How does an antibody grip a surface where oily side chains sit beside a serine, a histidine and charges of both signs? It has to cover the nonpolar parts without leaving the polar ones short of partners. That is the problem posed by this site on a phosphopantetheine-binding protein from Actinomycetes.

The target sequence: MLSGPDEGRSPRAELVEHITEVWRDVLGVDRIDPDQDFFELGGHSLGAIRTASRLGEELGRDLSLRVIFEHRTVDALAAAIVNDDGVA

The starting antibody Fv: VH: QVQLQQSGPRLVRPSQTLSLTCAISGDSISSSDVYWSWIRQSPSRGLEWLGRTQYRGRPSNEYAVSVKSRITVNPDTSRNQFTLQLNSVTPEDTALYYCARILDILFTYYFDYWGQGTLVTVSS VL: QSALTQPASVSGSPGQSITISCTGTSSDIGKYDFVTWYQQHPDKAPKVLLYYVSKRASGVSSRFSGSKSGNTASLTISGLQAEDQADYHCSSLAINEEFVFGGGTKLTVL

The two are predicted to dock like this:
Amino acid sequence: MLSGPDEGRSPRAELVEHITEVWRDVLGVDRIDPDQDFFELGGHSLGAIRTASRLGEELGRDLSLRVIFEHRTVDALAAAIVNDDGVA
Amino acid sequence: QVQLQQSGPRLVRPSQTLSLTCAISGDSISSSDVYWSWIRQSPSRGLEWLGRTQYRGRPSNEYAVSVKSRITVNPDTSRNQFTLQLNSVTPEDTALYYCARILDILFTYYFDYWGQGTLVTVSS
Amino acid sequence: QSALTQPASVSGSPGQSITISCTGTSSDIGKYDFVTWYQQHPDKAPKVLLYYVSKRASGVSSRFSGSKSGNTASLTISGLQAEDQADYHCSSLAINEEFVFGGGTKLTVL
């Protein structure tokens, strides 16, 4: 493939993909839809800690557990991070 | 009601392996909202978490760094129990050993049911 | 030594209030709100009083309250009663996902 055209993905769309990959790994599931509830998928307290740690490393910033507890789907979490919610 | 019943020897010689068993009644070792853990208590170190296991089709184990090289926690789903093995013990491993359940539900991550405790002495 | 620092002992008279401190670091008490307090009577296993800093476990009297500021958590017992005489342990989840405990505080009710 030649050097491609502008791939034109919004920061939120890229973050949705990131969070989806993190949650697949943390939860040990093959597929996550962006509207599925993290805690209904079995993500409880340790899963939330692992999500905040993994995303914090990948994003280069500290994520509070409050953001994970309050934004319980991939879509909601992506929106909260884009809006800088729960970041110091 | 969940009850945890411990068993195992109370005297172990230095360099040998400390082995304890925790039998579970009123819950399943395979329950997904809980972990099963070993903790010990000594006058010099107070309470000290050693490790935990969770079984969801296969075991998932985490151990405290201080004992990671010497510890194994094994679930036994057929007997609804889990074990502690601590290798190469020294007198510093003398302690009151507890098994306990960790409840992991929203805002909750603490030891809610404890075994009766087993005082293990490591001595020649 | 314990990862979290508690006073070795505290005392109070019936009806008084007492506070037990638990000091950690930015990697445990300062990082998360998974702070738990346990009560332990002689020859018995610990029993949970408070979790998530300030939430009372089922059946625990409202005389027990908890708070946190920075790297220090506090347990307050109001209206002290004789049966409150026990050891009290704090714990926190740390960034390495280990539980860390304080050394314990012996409460004497005079």
């Amino acid at each position: 493939m030649l050097s491609g055209p502008d791939e034109g993905r919004s920061p939120r769309a890229e973050l949705v993909e990131h969070i989806t990959e993190v949650w697949r790994d943390v939860l040990g599931v093959d597929r996550i839809d962006p509207d599925q509830d993290f805690f209904e998928l079995g993500g409880h307290s340790l899963g939330a800690i692992r999500t905040a740690s993994r995303l914090g490393e990948e994003l280069g910033r500290d994520l509070s557990l409050r953001v994970i507890f309050e934004h319980r789907t991939v879509d909601a979490l992506a929106a909260a991070i884009v809006n800088d919610d729960g970041v110091a | 009601q969940v009850q945890l019943q411990q068993s195992g020897p109370r005297l172990v010689r230095p360099s040998q392996t400390l082995s304890l068993t925790c039998a579970i009644s009123g819950d399943s070792i395979s329950s997904s909202d809980v972990y099963w853990s070993w903790i010990r208590q000594s006058p010099s170190r107070g309470l000290e978490w050693l490790g935990r296991t969770q079984y969801r089709g296969r075991p998932s184990n985490e151990y405290a760094v201080s004992v990671k090289s010497r510890i194994t926690v094994n679930p036994d789903t057929s007997r609804n129990q889990f074990t502690l093995q601590l290798n190469s013990v020294t007198p510093e491993d003398t302690a009151l050993y507890y098994c306990a359940r960790i409840l992991d539900i929203l805002f909750t991550y603490y030891f809610d049911y404890w075994g009766q405790g087993t005082l293990v002495t490591v001595s020649s | 030594q314990s990862a979290l620092t508690q006073p070795a002992s505290v005392s109070g008279s019936p009806g008084q209030s007492i506070t037990i401190s638990c000091t950690g670091t930015s990697s445990d008490i300062g990082k998360y709100d998974f702070v738990t307090w346990y009560q332990q009577h002689p020859d018995k296993a610990p029993k949970v009083l408070l979790y998530y800093v300030s939430k009372r476990a089922s059946g625990v009297s409202s005389r027990f309250s908890g708070s946190k500021s920075g790297n220090t958590a506090s347990l307050t017992i109001s209206g002290l009663q004789a049966e409150d005489q026990a050891d009290y342990h704090c714990s926190s989840l740390a960034i390495n996902e280990e539980f860390v405990f304080g050394g314990g505080t012996k409460l004497t009710v005079l």

All structures here are modelled, and all binding effects are predicted from those models rather than measured. Antibody residues are marked HC (heavy chain) or LC (light chain) and numbered sequentially along each chain; unmarked residues are the target's. Each variant is compared with the parent, the best design so far.

What's the likely effect of changing LC phenylalanine 34, which rests against Ser45, Ile49, Leu65 and Phe69, to asparagine? A predicted loss in binding. The variant has no reliable modelled structure, but a small amide probably cannot cover this largely oily patch.

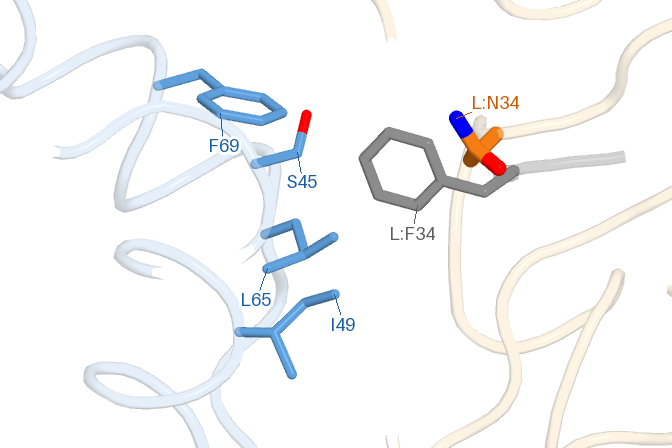
LC phenylalanine 34 (gray) to asparagine (orange), with the target's Ser45, Ile49, Leu65 and Phe69 in blue. Here and below, any dashes link polar atoms that lie close in one sampled model; the discussion ignores those that don't recur across predictions.

HC Asp104 hydrogen-bonds to the backbone and side chain of Ser45. How does editing it to tyrosine affect recognition? Predicted recognition suffers badly. The new geometry is uncertain, though a bulky ring seems a poor substitute for a compact, charged acceptor.

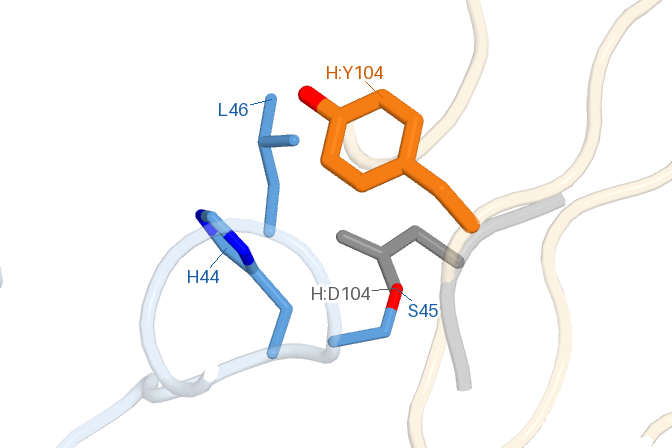
HC aspartate 104 to tyrosine, beside His44, Ser45 and Leu46.

HC Ile105 grazes His44 and Ser45, while HC Phe107 leans on Phe69. Is the binder worse after HC isoleucine 105 to leucine plus HC phenylalanine 107 to lysine? No, it is predicted to bind better, and becomes the parent. Both new residues hydrogen-bond to Ser45 through their backbones, and the lysine still meets Phe69, although HC Asp104 loses its bond to the serine side chain. The loop may sit better, but neither edit can take sole credit.

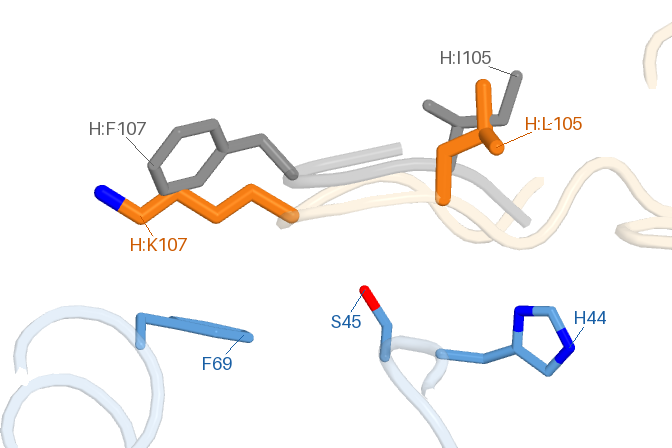
HC isoleucine 105 to leucine and phenylalanine 107 to lysine, with His44, Ser45 and Phe69.

Should HC lysine 107 to isoleucine, at that contact with Ser45 and Phe69, increase affinity? No, a decrease is expected. Phe69 stays covered, but the backbones of HC residues 105, 107 and 108 release Ser45, while HC Asp104 and HC Leu106 gain bonds to it. Branching so near the backbone may reshape the loop.

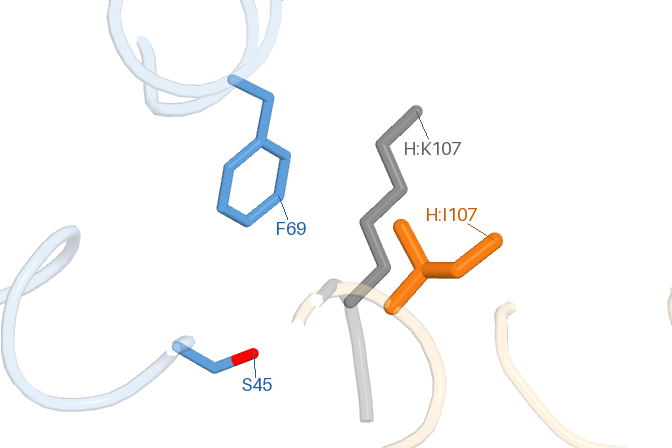
HC lysine 107 to isoleucine, near Ser45 and Phe69.

LC Glu97 lies against Leu46 and Arg50, forming a salt bridge with the latter. Is binding preserved with LC glutamate 97 to glycine plus HC lysine 107 back to phenylalanine, beside Ser45 and Phe69? No, predicted binding is reduced. With no dependable structure, either edit could be responsible.

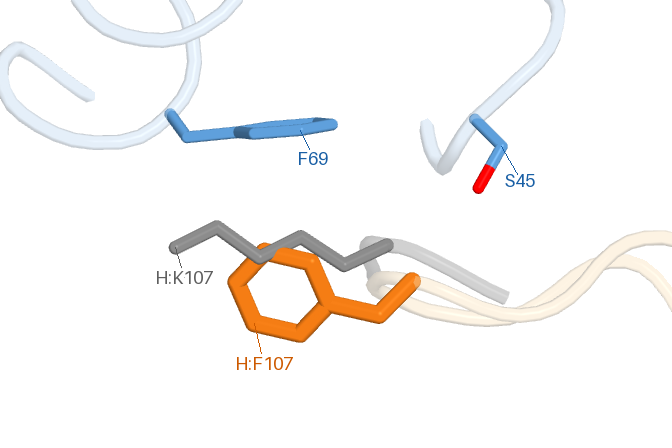
HC lysine 107 to phenylalanine, near Ser45 and Phe69.

What should we expect from HC lysine 107 to asparagine, at the same contacts? Likely no real change in predicted binding, so lysine stays. Asparagine keeps the backbone bond to Ser45 and touches Phe69, suggesting that the positive charge is dispensable.

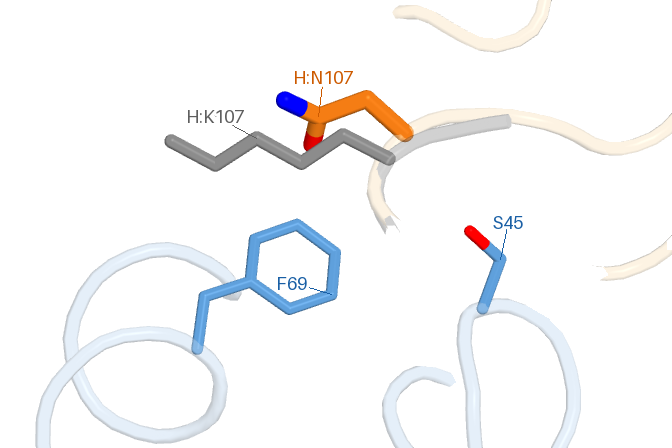
HC lysine 107 to asparagine, near Ser45 and Phe69.

HC Leu106 nestles against Phe39 and Phe69. What does HC leucine 106 to isoleucine do for recognition? Modelled recognition improves, and this variant becomes the parent. Isoleucine touches the same rings, so the contacts don't explain the gain; its shape may simply fit better.

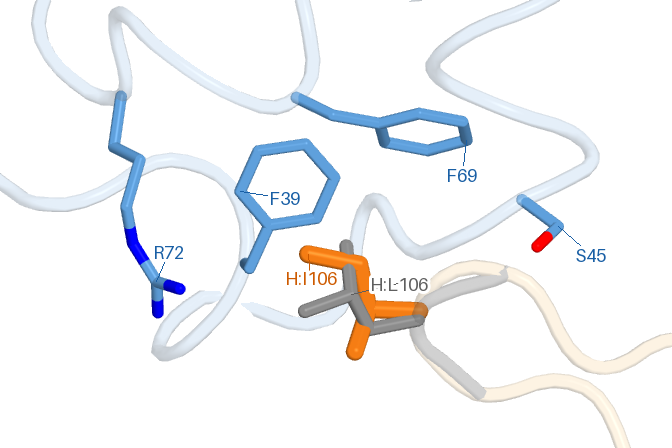
HC leucine 106 to isoleucine, among Phe39, Ser45, Phe69 and Arg72.

HC Tyr35 touches Leu46, as does LC Glu97, the salt-bridge partner of Arg50. Is the binder worse after HC tyrosine 35 to histidine plus LC glutamate 97 to leucine? No, predicted binding is about the same, and the parent stays. Histidine still meets Leu46, while leucine gives up the salt bridge and lies across Leu46, Ile49 and Arg50. A neutral pair of edits can hide opposing effects.

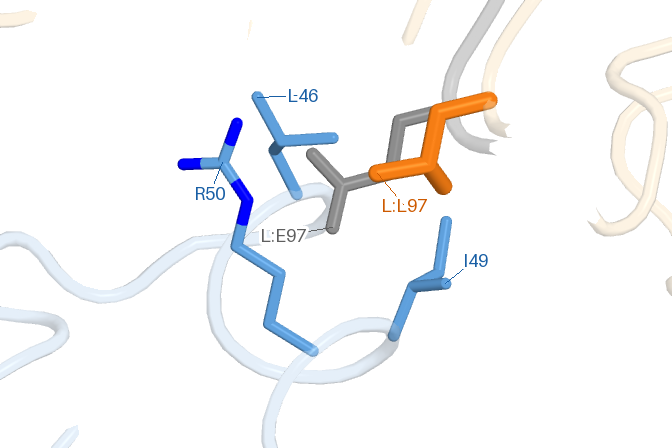
LC glutamate 97 to leucine, with Leu46, Ile49 and Arg50.

HC Asp104 now hydrogen-bonds to the backbone of Ser45 and Leu46. Would HC aspartate 104 to asparagine raise affinity? No, it is expected to fall. The same bonds form, which points to charge: backbone NH groups at the start of a helix generally favor a negative partner.

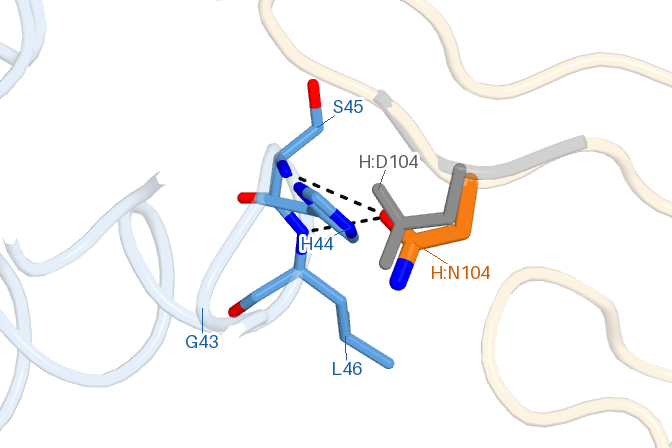
HC aspartate 104 to asparagine, beside Gly43, His44, Ser45 and Leu46.

LC Tyr32 sits against Ile49 and Leu65. Does binding hold up with LC tyrosine 32 to phenylalanine? No, computed binding drops. The ring keeps both neighbours, so the contacts leave the hydroxyl's apparent value unexplained.

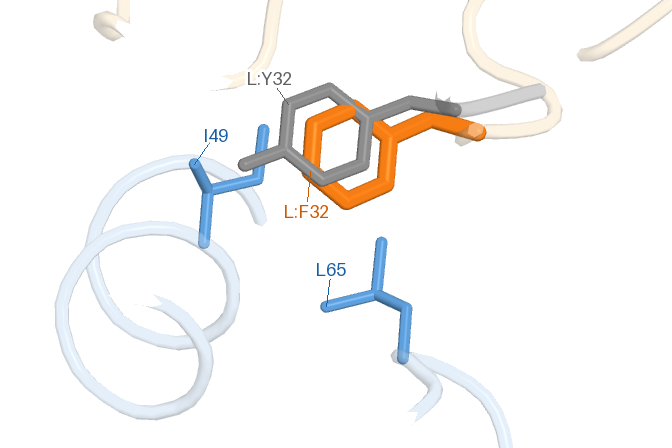
LC tyrosine 32 to phenylalanine, with Ile49 and Leu65.

What's the likely effect of HC tyrosine 109 to asparagine, at Leu46, together with LC tyrosine 32 to arginine, at Ile49 and Leu65? A large predicted loss. No trustworthy structure emerges. Both edits put polar groups where rings covered nonpolar surface, a plausible cause, though their shares can't be separated.

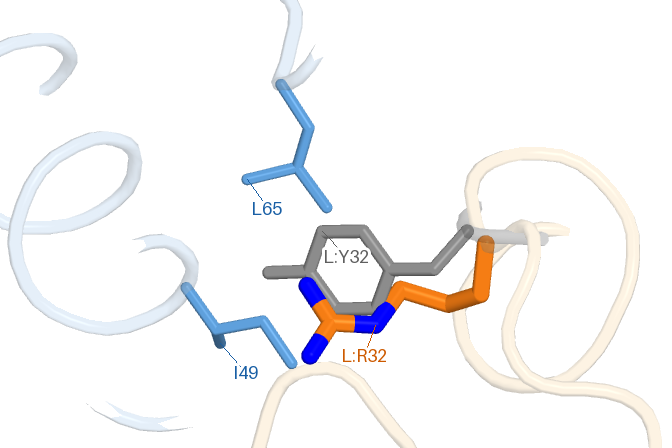
LC tyrosine 32 to arginine, laid onto the earlier design's pose, with Ile49 and Leu65.

How does recognition respond to LC glutamate 97 to aspartate, shortening the side chain that reaches Leu46 and Arg50? It is predicted to suffer. The salt bridge survives, but packing against both residues disappears, suggesting that reach matters as well as charge.

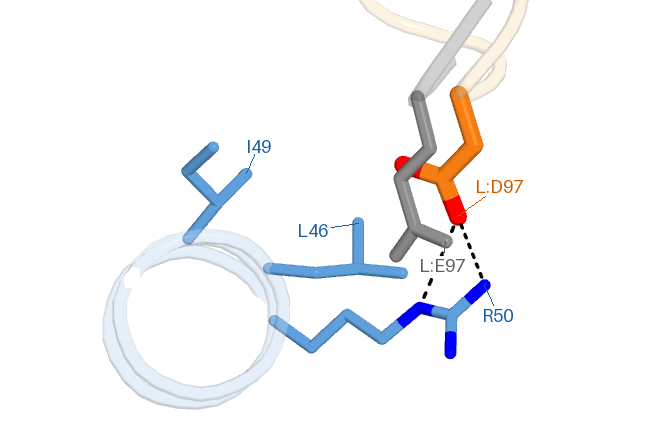
LC glutamate 97 to aspartate, with Leu46, Ile49 and Arg50.

In this parent, LC Phe34 presses against Ser45 and Ile49. Is the binder worse after LC phenylalanine 34 to alanine? Yes, predicted binding is far worse. The complex can't be modelled with confidence, but removing the ring probably leaves a hollow.

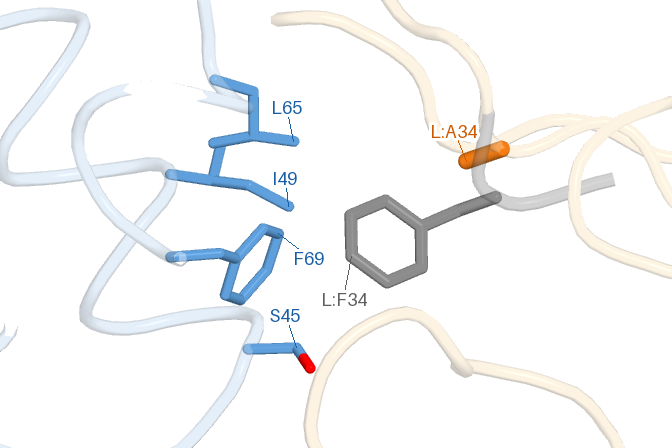
LC phenylalanine 34 to alanine, facing Ser45, Ile49, Leu65 and Phe69.

Is LC phenylalanine 34 to aspartate, again at Ser45 and Ile49, expected to increase affinity? No, a large decrease is expected. Placement is again uncertain; the edit presumably loses the ring's packing and strands a charge against oily surface.

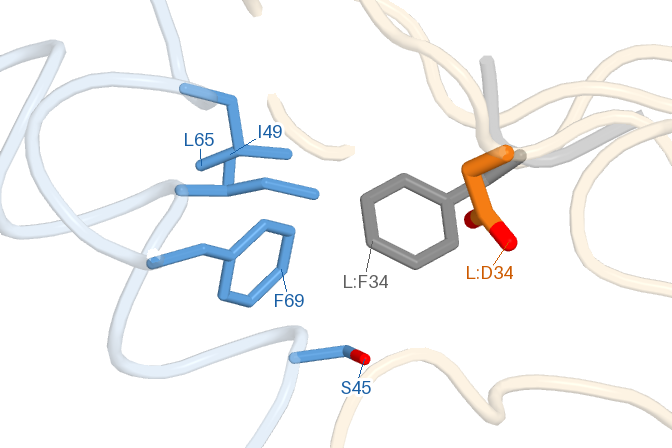
LC phenylalanine 34 to aspartate, facing Ser45, Ile49, Leu65 and Phe69.

HC Leu105 touches His44, and its backbone bonds to both the backbone and side chain of Ser45. Is binding preserved with HC leucine 105 to alanine? Yes, essentially, in the prediction, and leucine stays. Alanine keeps only the bond to the serine side chain, so bulk seems optional here.

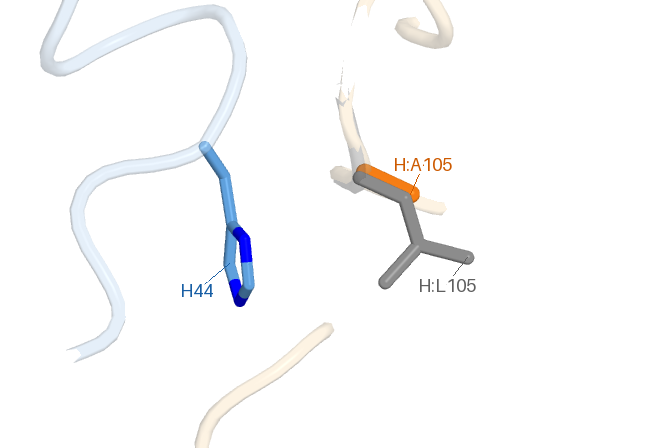
HC leucine 105 to alanine, beside His44.

LC Tyr52 only brushes Phe69 in the parent. What's the likely result of LC tyrosine 52 to tryptophan? A loss in predicted binding. Tryptophan makes fuller contact with Phe69, which doesn't explain the loss; perhaps the larger ring is awkward to accommodate.

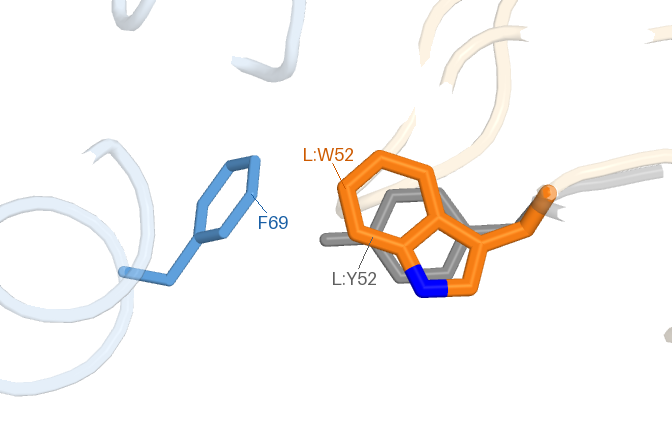
LC tyrosine 52 to tryptophan, beside Phe69.

How does HC leucine 105 to asparagine, at His44 and Ser45, affect recognition? Computed recognition suffers. The backbone bonds remain and the His44 contact goes. Alanine loses that contact harmlessly, so asparagine's polarity is the likelier cause.

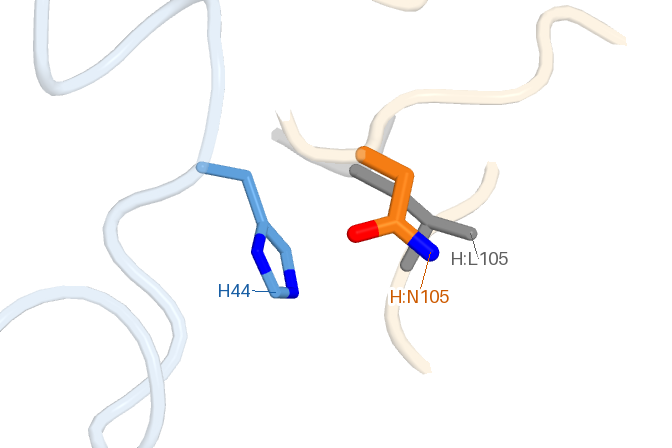
HC leucine 105 to asparagine, beside His44.

Is the binder worse after HC tyrosine 35 to histidine alone, replacing the ring that rests on Leu46? No, it is predicted to bind better, and the edit is kept. Histidine hardly reaches Leu46, and LC Glu97 loses touch with it, so the contacts don't account for the gain. The result does suggest that leucine at LC 97 cancels a benefit in the earlier pair.

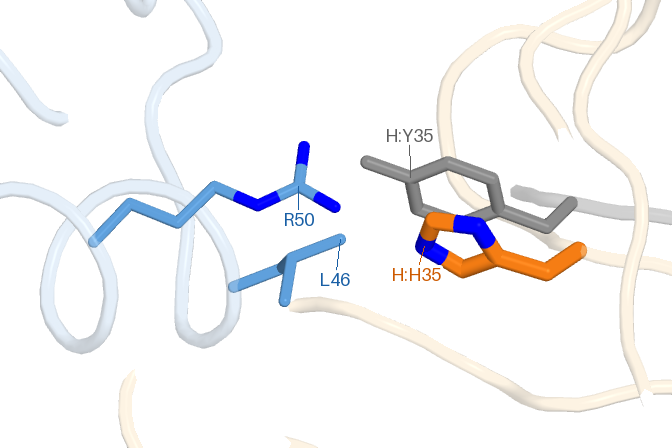
HC tyrosine 35 to histidine, with Leu46 and Arg50.

That variant is the best overall, predicted to bind far better than the start, with moderate confidence in its modelled interface. It carries four HC edits: tyrosine 35 to histidine, isoleucine 105 to leucine, leucine 106 to isoleucine and phenylalanine 107 to lysine.

Its sequence: VH: QVQLQQSGPRLVRPSQTLSLTCAISGDSISSSDVHWSWIRQSPSRGLEWLGRTQYRGRPSNEYAVSVKSRITVNPDTSRNQFTLQLNSVTPEDTALYYCARILDLIKTYYFDYWGQGTLVTVSS VL: QSALTQPASVSGSPGQSITISCTGTSSDIGKYDFVTWYQQHPDKAPKVLLYYVSKRASGVSSRFSGSKSGNTASLTISGLQAEDQADYHCSSLAINEEFVFGGGTKLTVL

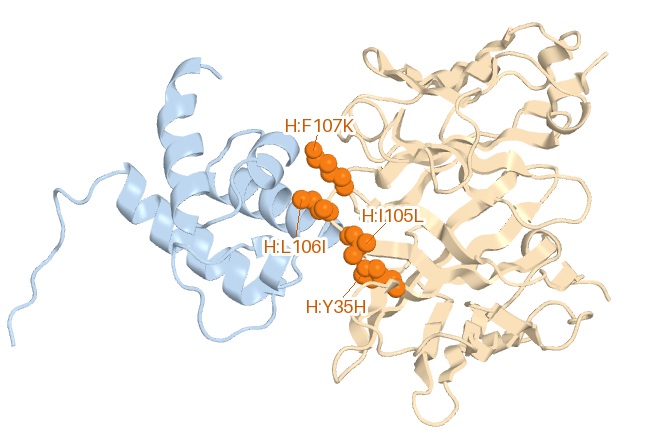
The whole final complex, with the target pale blue, the binder pale orange and side chains that differ from the start as orange spheres.

So what does this target want? The predictions favor an HC loop that holds Ser45 through backbone hydrogen bonds, with HC Asp104 offering a negative charge to the start of the helix. Along that loop they prefer nonpolar leucine or alanine at HC 105, isoleucine at HC 106 against Phe39 and Phe69, and lysine or asparagine over isoleucine at HC 107.

Around the loop, they favor aromatic cover for the oily surface, especially LC Phe34, along with tyrosine at LC 32 and possibly HC 109. Glutamate at LC 97 suits Arg50, and histidine beats tyrosine at HC 35. The modelled contacts of HC Asp33 with His44, HC Glu62 with Arg50 and LC Lys31 with Asp62 remain untested. The changes to avoid are small or polar residues at LC 34, bulky or neutral ones at HC 104, asparagine at HC 105, a shorter acid at LC 97 and a larger ring at LC 52.